# Side-chain swaps in a minibinder for a Sphingobacterium iron complex transport protein

The target is the iron complex transport system substrate-binding protein from Sphingobacterium.

Target sequence: MIQLKHYTAIANELQESEPEKFELLEEEINIIIHKLKFIHIENRPMVEIVDLSNPTADPTYIEEISEIAGAQNNPLVKEPENTEILIFINDNPAFLGTLPDLLNDQYNDYKAVKNNNIFIVQKPEFAKHKEDFLLDTEIFAEIIQSKYFVYGHEGKHWIKFDL

Starting minibinder: LRRYEGLSPRGRRAYEAFDRWLAEVAFALFMGAYLEFKAEMKRASSKEERKRVLSEYREATRRLSEFAEELEREFERAMA

Structure prediction before any mutation:
Amino acid sequence: MIQLKHYTAIANELQESEPEKFELLEEEINIIIHKLKFIHIENRPMVEIVDLSNPTADPTYIEEISEIAGAQNNPLVKEPENTEILIFINDNPAFLGTLPDLLNDQYNDYKAVKNNNIFIVQKPEFAKHKEDFLLDTEIFAEIIQSKYFVYGHEGKHWIKFDL
Amino acid sequence: LRRYEGLSPRGRRAYEAFDRWLAEVAFALFMGAYLEFKAEMKRASSKEERKRVLSEYREATRRLSEFAEELEREFERAMA
Repeated sequence: MIQLKHYTAIANELQESEPEKFELLEEEINIIIHKLKFIHIENRPMVEIVDLSNPTADPTYIEEISEIAGAQNNPLVKEPENTEILIFINDNPAFLGTLPDLLNDQYNDYKAVKNNNIFIVQKPEFAKHKEDFLLDTEIFAEIIQSKYFVYGHEGKHWIKFDL
Repeated sequence: LRRYEGLSPRGRRAYEAFDRWLAEVAFALFMGAYLEFKAEMKRASSKEERKRVLSEYREATRRLSEFAEELEREFERAMA
């Protein structure tokens, strides 16, 4: 199990400064962890995350929230033949129009593309603000472990891109 | 943000209001184009129909990008 450095630092700060926000964060993150604890690692999806924001987010933060959200792997390592879920982080709405060409040109050999498991996270400043830790984790949980999580962020913060 | 550098407080508020408005409008327009594309792809019964639907989607989103850029240019002219 990966060490939750970002979560721990955020929770410790909130516990002293904003205890009500700390209690919400701890409760909701523990619910996510609890729901996923019985899913054997081999049954968790292989995920790749492509951060197209500018500036890009801290990769260790993205890795941590993806693990909490139930990914099998380090999503920043490219594994085209094994990637079951492909997530693009891009808050520019015009990306919807350019994504088909990007997929054909650079991601055509991806298992996730062949299986139509392509997602866009369009929340501005995703994974860039520690006050959004819970929301960013919920977004990934809805995408990565859709059988277990519904927070209502689809259409607002993320979409599935069907070809 | 250098985008706002040199602006008065009133000018900065006007730019921020426009940027927020444009982001919301663009999101709605691109999402609408995507939802129509998705519905048409679901109804498509042949490889040829799917190619046509995709081509129309590319054109629609290209026009939306041009529209958004024109709105931004018009705002810049109005603020000059």

All structures and changes in binding described here come from computer predictions, not from laboratory measurements.

## Mutant 1

Q: What consequence do Phe27Gln and Tyr57Phe have for binding to the target?

A: Little; predicted binding is about the same. On the binder's first helix, Phe27 rests against target Gln122, whereas glutamine only grazes that area. On the second helix, removing the hydroxyl of Tyr57 costs a hydrogen bond to the backbone of target Leu96, but the remaining ring lies against Leu96, Gly97 and Pro100, which may compensate. The starting design stays.

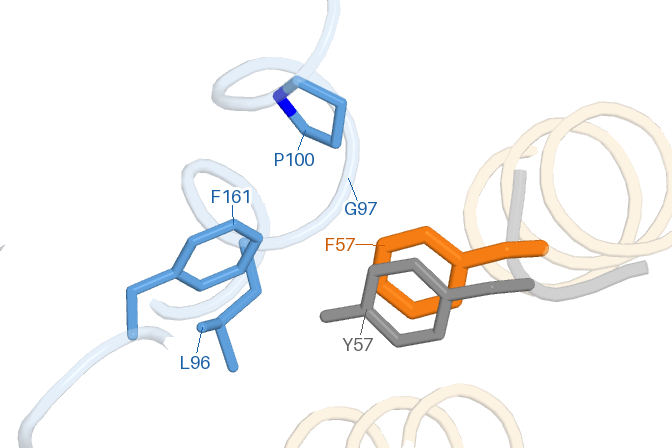
Tyr57Phe beside target Leu96, Gly97 and Pro100, with the old side chain in gray, the new one in orange and target residues in blue. These views use one predicted model apiece and draw its polar contacts as dashes; the text goes by what most predictions agree on, which may be fewer bonds.

## Mutant 2

Q: Does binding rise after Phe27Val, Phe37Arg and Thr61Tyr?

A: No, it is predicted to fall. Val27 touches target Pro93 instead of Gln122, and binder position 37 remains peripheral. Thr61 sits against target Gly97, while the larger tyrosine also spreads over Ala94 and Leu96. Elsewhere, binder Tyr57 reaches target Leu163, but binder Lys38 loses its salt bridge to Asp162. A bulky ring at 61 may shift how the helices sit, though no swap can be blamed alone. None is kept.

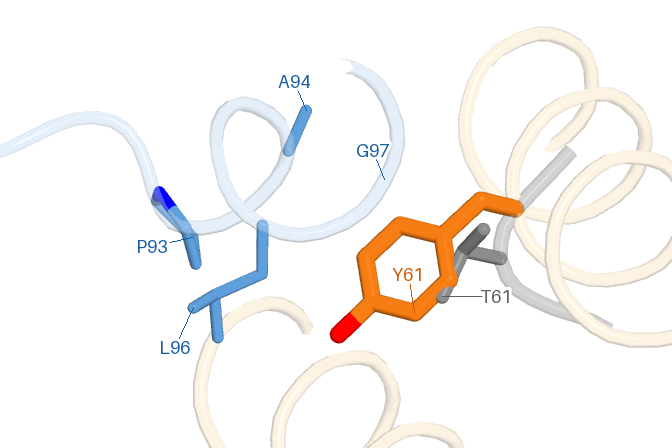
Thr61Tyr beside target Pro93, Ala94, Leu96 and Gly97.

## Mutant 3

Q: Is the pair Phe27Arg and Ala60Lys positive, negative or null for affinity?

A: Positive, according to the prediction. Where phenylalanine leaned on target Gln122, Arg27 lies along Pro93 and donates a hydrogen bond to the backbone of Asp91, in a target loop. Arginine suits such a spot, with a hydrocarbon stem for the proline and a polar tip for the backbone. Lys60, on the second helix, has no lasting target contact, so Arg27 is the likelier contributor, but the two are not separated. Both swaps enter the best design so far.

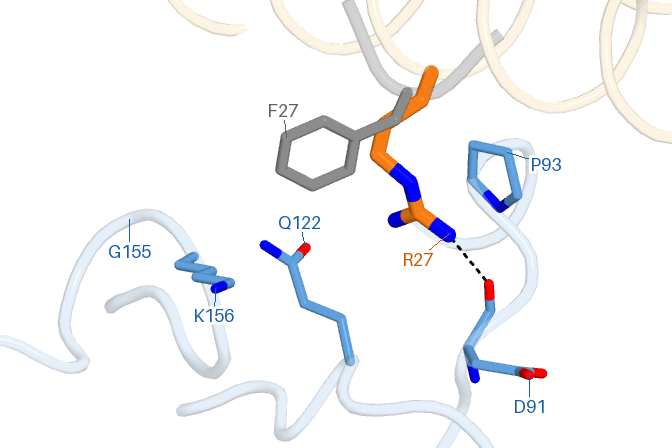
Phe27Arg beside target Asp91, Pro93 and Gln122.

## Mutant 4

Q: What do Ser45Gly and Glu49Asp do to affinity for the target?

A: They leave predicted affinity about where it was. Binder position 45 lies in the loop between the helices and position 49 early in the second helix. Neither engages the target before or after, and the swaps are dropped.

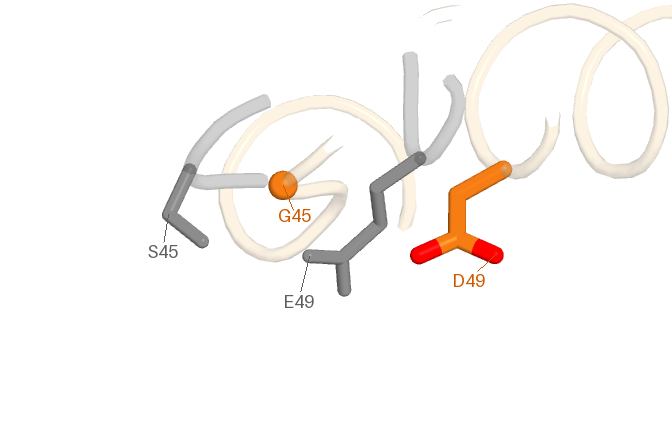
Ser45Gly and Glu49Asp, with no target residue near enough to draw.

## Mutant 5

Q: If we make Arg62Ala and Ala68Phe, do we lose affinity?

A: No, we are predicted to gain it. Both positions lie on the binder's second helix, and neither the old nor the new side chains hold steady contact with the target, so the contacts do not explain the gain. An effect on the binder's own fold is possible. Both swaps are carried forward.

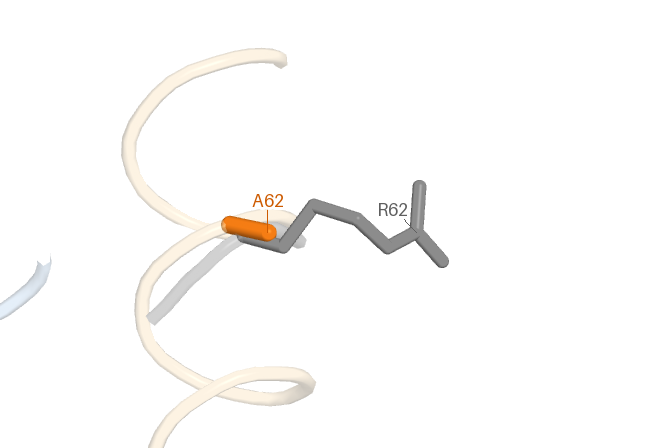
Arg62Ala, with no target residue within drawing range.

## Mutant 6

Q: Do Phe30Trp, Met31Glu and Tyr57Trp cost us anything in binding?

A: Yes, a great deal of predicted binding is lost. In the best design so far, Phe30 covers target Pro93 and Ala94, Met31 meets target Ile159, and Tyr57 hydrogen-bonds to the Leu96 backbone while lying against Leu96, Gly97 and Pro100. The mutant cannot be placed reliably on the target, so its contacts are unknown. Enlarging both rings while putting a charge beside the nonpolar Ile159 plausibly spoils the fit. The swaps are discarded.

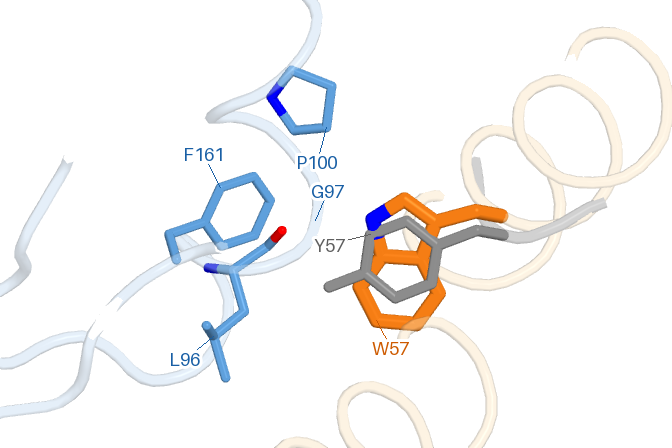
Tyr57Trp laid onto the earlier design's pose, beside target Leu96, Gly97, Pro100 and Phe161.

## Mutant 7

Q: What consequence do Phe30Trp and Ser65Trp have for binding?

A: Modelled binding becomes much weaker. Trp30 still covers target Pro93 and Ala94, and Trp65, on the second helix, presses on Ala94, which serine only brushed. Meanwhile, binder Arg27 no longer lies against Pro93. Two large rings may crowd this end of the target helix, so more contact need not mean a better fit. Neither swap is kept.

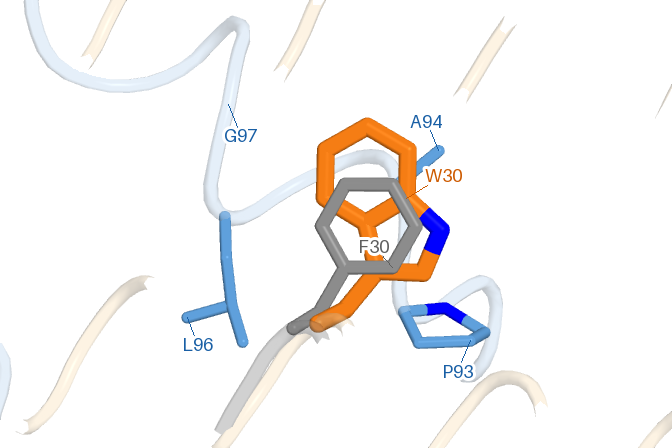
Phe30Trp beside target Pro93, Ala94, Leu96 and Gly97.

## Mutant 8

Q: Does binding rise after Arg27Met, Phe30Trp and Arg58Tyr?

A: No, it falls steeply in the prediction. Met27 touches target Pro93 and Gln122 but lacks the hydrogen bonds that arginine makes here to Gln122 and the Asp91 backbone. Trp30 extends to target Leu96. On the second helix, Tyr58 lies against target Pro100 and Asp101, replacing the salt bridge to Asp101 with a hydrogen bond, while binder Tyr57 loses touch with Pro100. Tryptophan at 30 again accompanies a large loss, though the other swaps may share the blame. All are dropped.

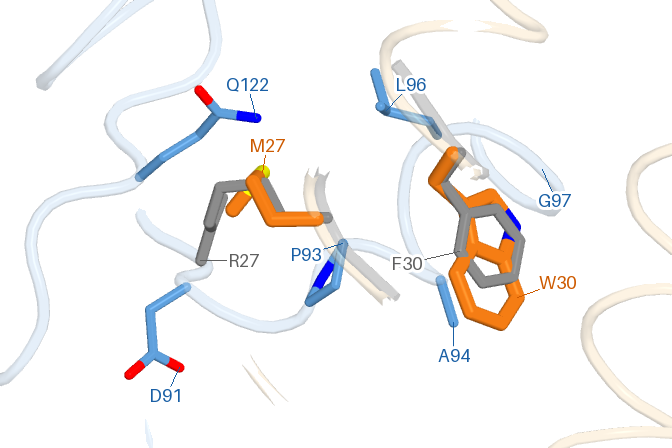
Phe30Trp and Arg27Met beside target Asp91, Pro93, Ala94, Leu96 and Gln122.

## Mutant 9

Q: Is the pair Phe30Tyr and Arg58His positive, negative or null for affinity?

A: Strongly negative, as computed. Tyr30 keeps the contacts with target Pro93 and Ala94, and His58 offers target Asp101 a hydrogen bond in place of a salt bridge. These modest changes do not readily explain so large a loss. One possibility is that the added hydroxyl at 30 is poorly accommodated on a nonpolar patch. The best design so far is unchanged.

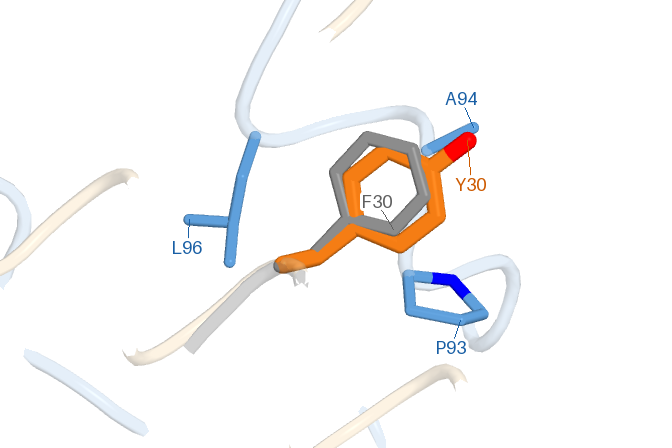
Phe30Tyr beside target Pro93, Ala94 and Leu96.

## Mutant 10

Q: What do Phe37Gly, Lys38Arg and Arg58Val do to affinity?

A: They raise predicted affinity. Arg38 stays against target Asp162 without lysine's salt bridge, and Val58 gives up the salt bridge to target Asp101 to rest on Pro100. Phe37 only skimmed Asp162, and glycine hardly meets the target either. However, binder Tyr34, Met41 and Tyr57 now close around target Leu163, although Tyr57 leaves Gly97.

Removing the ring at 37 may make room for that leucine, and burying it could outweigh salt bridges, which often add little when exposed to water. The gain belongs to the three swaps together, and all are carried forward.

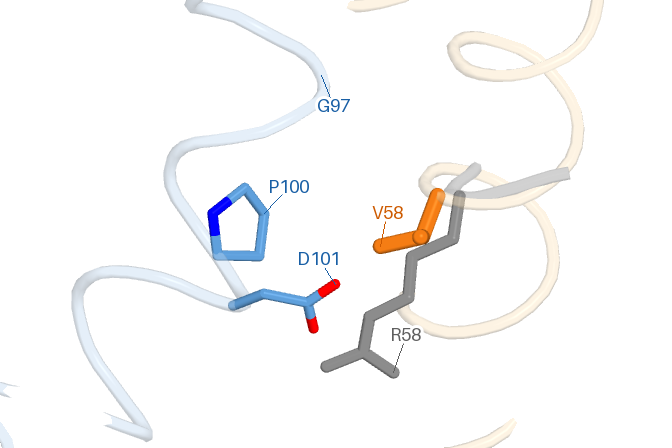
Arg58Val beside target Gly97, Pro100 and Asp101.

## Mutant 11

Q: If we make Ser46Gly and Glu70Ala, do we lose affinity?

A: No, affinity is expected to stay about level. Position 46 is in the binder's loop and position 70 in its second helix, and neither has a stable target contact in either form. The swaps are not adopted.

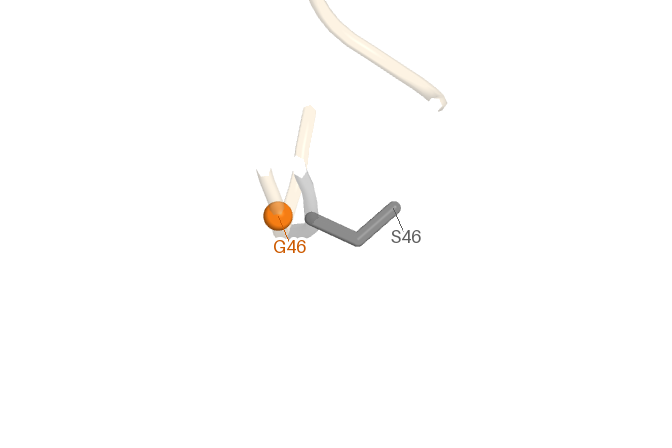
Ser46Gly, with no target residue close enough to show.

## Mutant 12

Q: Do Tyr34Ile and Thr61Tyr cost us anything in binding?

A: Yes, the predicted loss is large. Tyr34, on the first helix, nestles among target Leu96, Phe161 and Leu163 and hydrogen-bonds to the backbone of Lys160 and Asp162. Isoleucine has neither the reach nor the hydroxyl, and meets only Ile159. The binder adopts a different pose, with position 61 moving from target Gly97 to Gln122 and Lys156, where tyrosine bonds to the Lys156 backbone. Losing an anchor at 34 and adding bulk at 61 could both drive the move. Neither swap is kept.

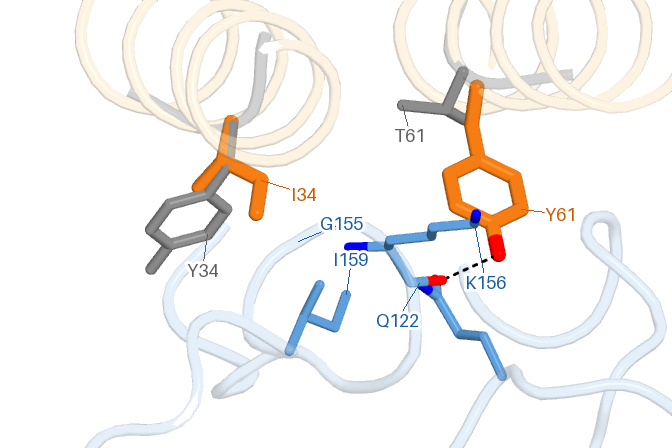
Tyr34Ile and Thr61Tyr, with the old binder laid onto the new pose, beside target Gln122, Gly155, Lys156 and Ile159.

## Mutant 13

Q: What consequence do Leu22Glu, Glu36Lys and Val58Arg have for binding?

A: Hardly any; computed binding is essentially unchanged. Positions 22 and 36, on the first helix, do not engage the target before or after. Arg58 regains the salt bridge to target Asp101 and gives up valine's contact with Pro100, apparently an even trade. This suggests that valine was not the main source of the gain in mutant 10. The best design so far stays.

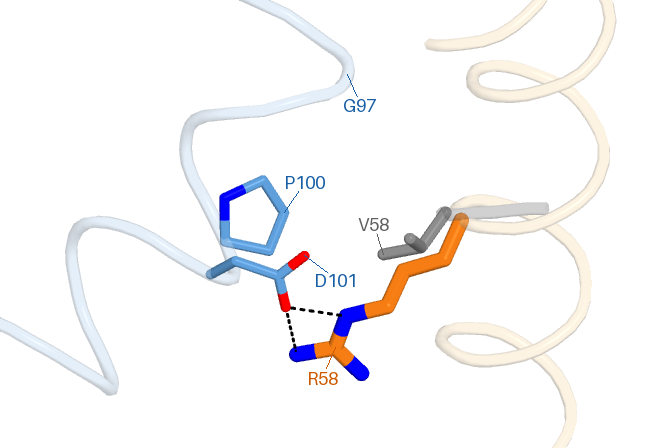
Val58Arg beside target Gly97, Pro100 and Asp101.

## Mutant 14

Q: Does binding rise after Phe30Gln and Tyr57Ile?

A: No, it is predicted to drop sharply. The swaps remove the ring covering target Pro93 and Ala94, along with the tyrosine that bonds to the Leu96 backbone and touches Leu96, Pro100 and Leu163. No trustworthy arrangement of the complex emerges, so new contacts cannot be described. A polar amide and a shorter, branched side chain probably cannot cover this nonpolar surface as well. Both are discarded.

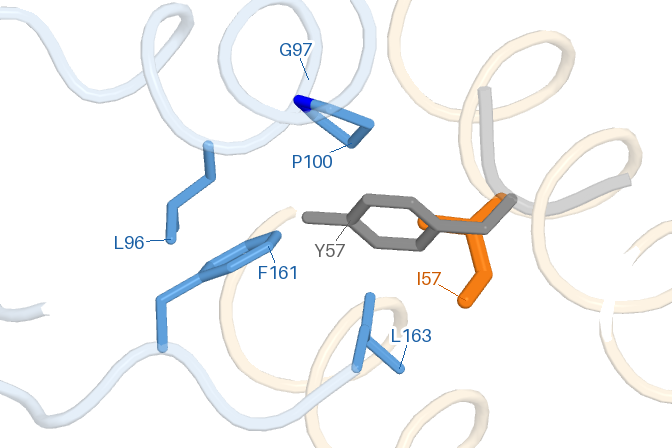
Tyr57Ile laid onto the earlier design's pose, beside target Leu96, Pro100 and Leu163.

## Mutant 15

Q: Is the pair Arg27Ala and Arg38Lys positive, negative or null for affinity?

A: Roughly null, by prediction. Ala27 keeps contact with target Pro93 but loses the hydrogen bond to the Asp91 backbone. Lys38 restores the salt bridge to target Asp162, and binder Tyr34 gains a hydrogen bond to that residue. These changes may cancel, or each may matter little. The swaps are not kept.

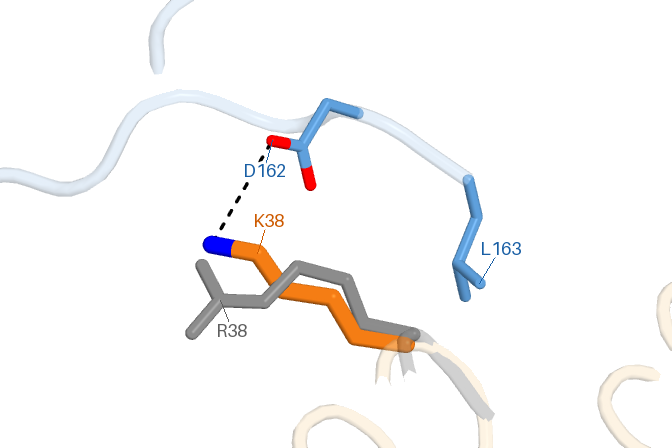
Arg38Lys beside target Asp162 and Leu163.

## The best design and what this target wants

The best design overall is mutant 10, which carries Phe27Arg, Phe37Gly, Lys38Arg, Arg58Val, Ala60Lys, Arg62Ala and Ala68Phe. It is predicted to bind far better than the starting design, and its interface is modelled with confidence.

Final sequence: LRRYEGLSPRGRRAYEAFDRWLAEVARALFMGAYLEGRAEMKRASSKEERKRVLSEYVEKTARLSEFFEELEREFERAMA

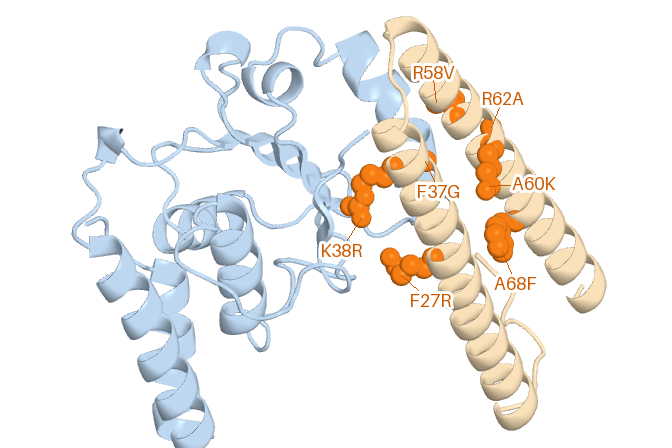
The whole final complex, with the target in pale blue, the binder in pale orange and side chains that differ from the start as orange spheres.

The predictions favor a binder with an aromatic core: Phe30 on target Pro93 and Ala94, and Tyr34 and Tyr57 against target Leu96 and Leu163, with hydrogen bonds to the target backbone. Phenylalanine appears tolerable at 57. Around this core they favor nonpolar side chains, with binder Met31 on Ile159, Met41 on Leu163 and Leu54 on Pro100, plus a compact Thr61 against Gly97. A small residue at 37 may leave room for target Leu163.

The binder's rim allows more choice. Arginine or alanine at 27, arginine or lysine at 38, and valine or arginine at 58 all appear in designs with similar predicted binding, so salt bridges seem optional.

The predictions disfavor replacing Phe30 with tryptophan, tyrosine or glutamine, Tyr34 with isoleucine, Tyr57 with tryptophan or isoleucine, and Thr61 with tyrosine. Glutamate at 31 and tryptophan at 65 are also suspect. Each warning comes from combined swaps, and the best supported concerns Phe30, since every mutant that changes it is predicted to bind far worse.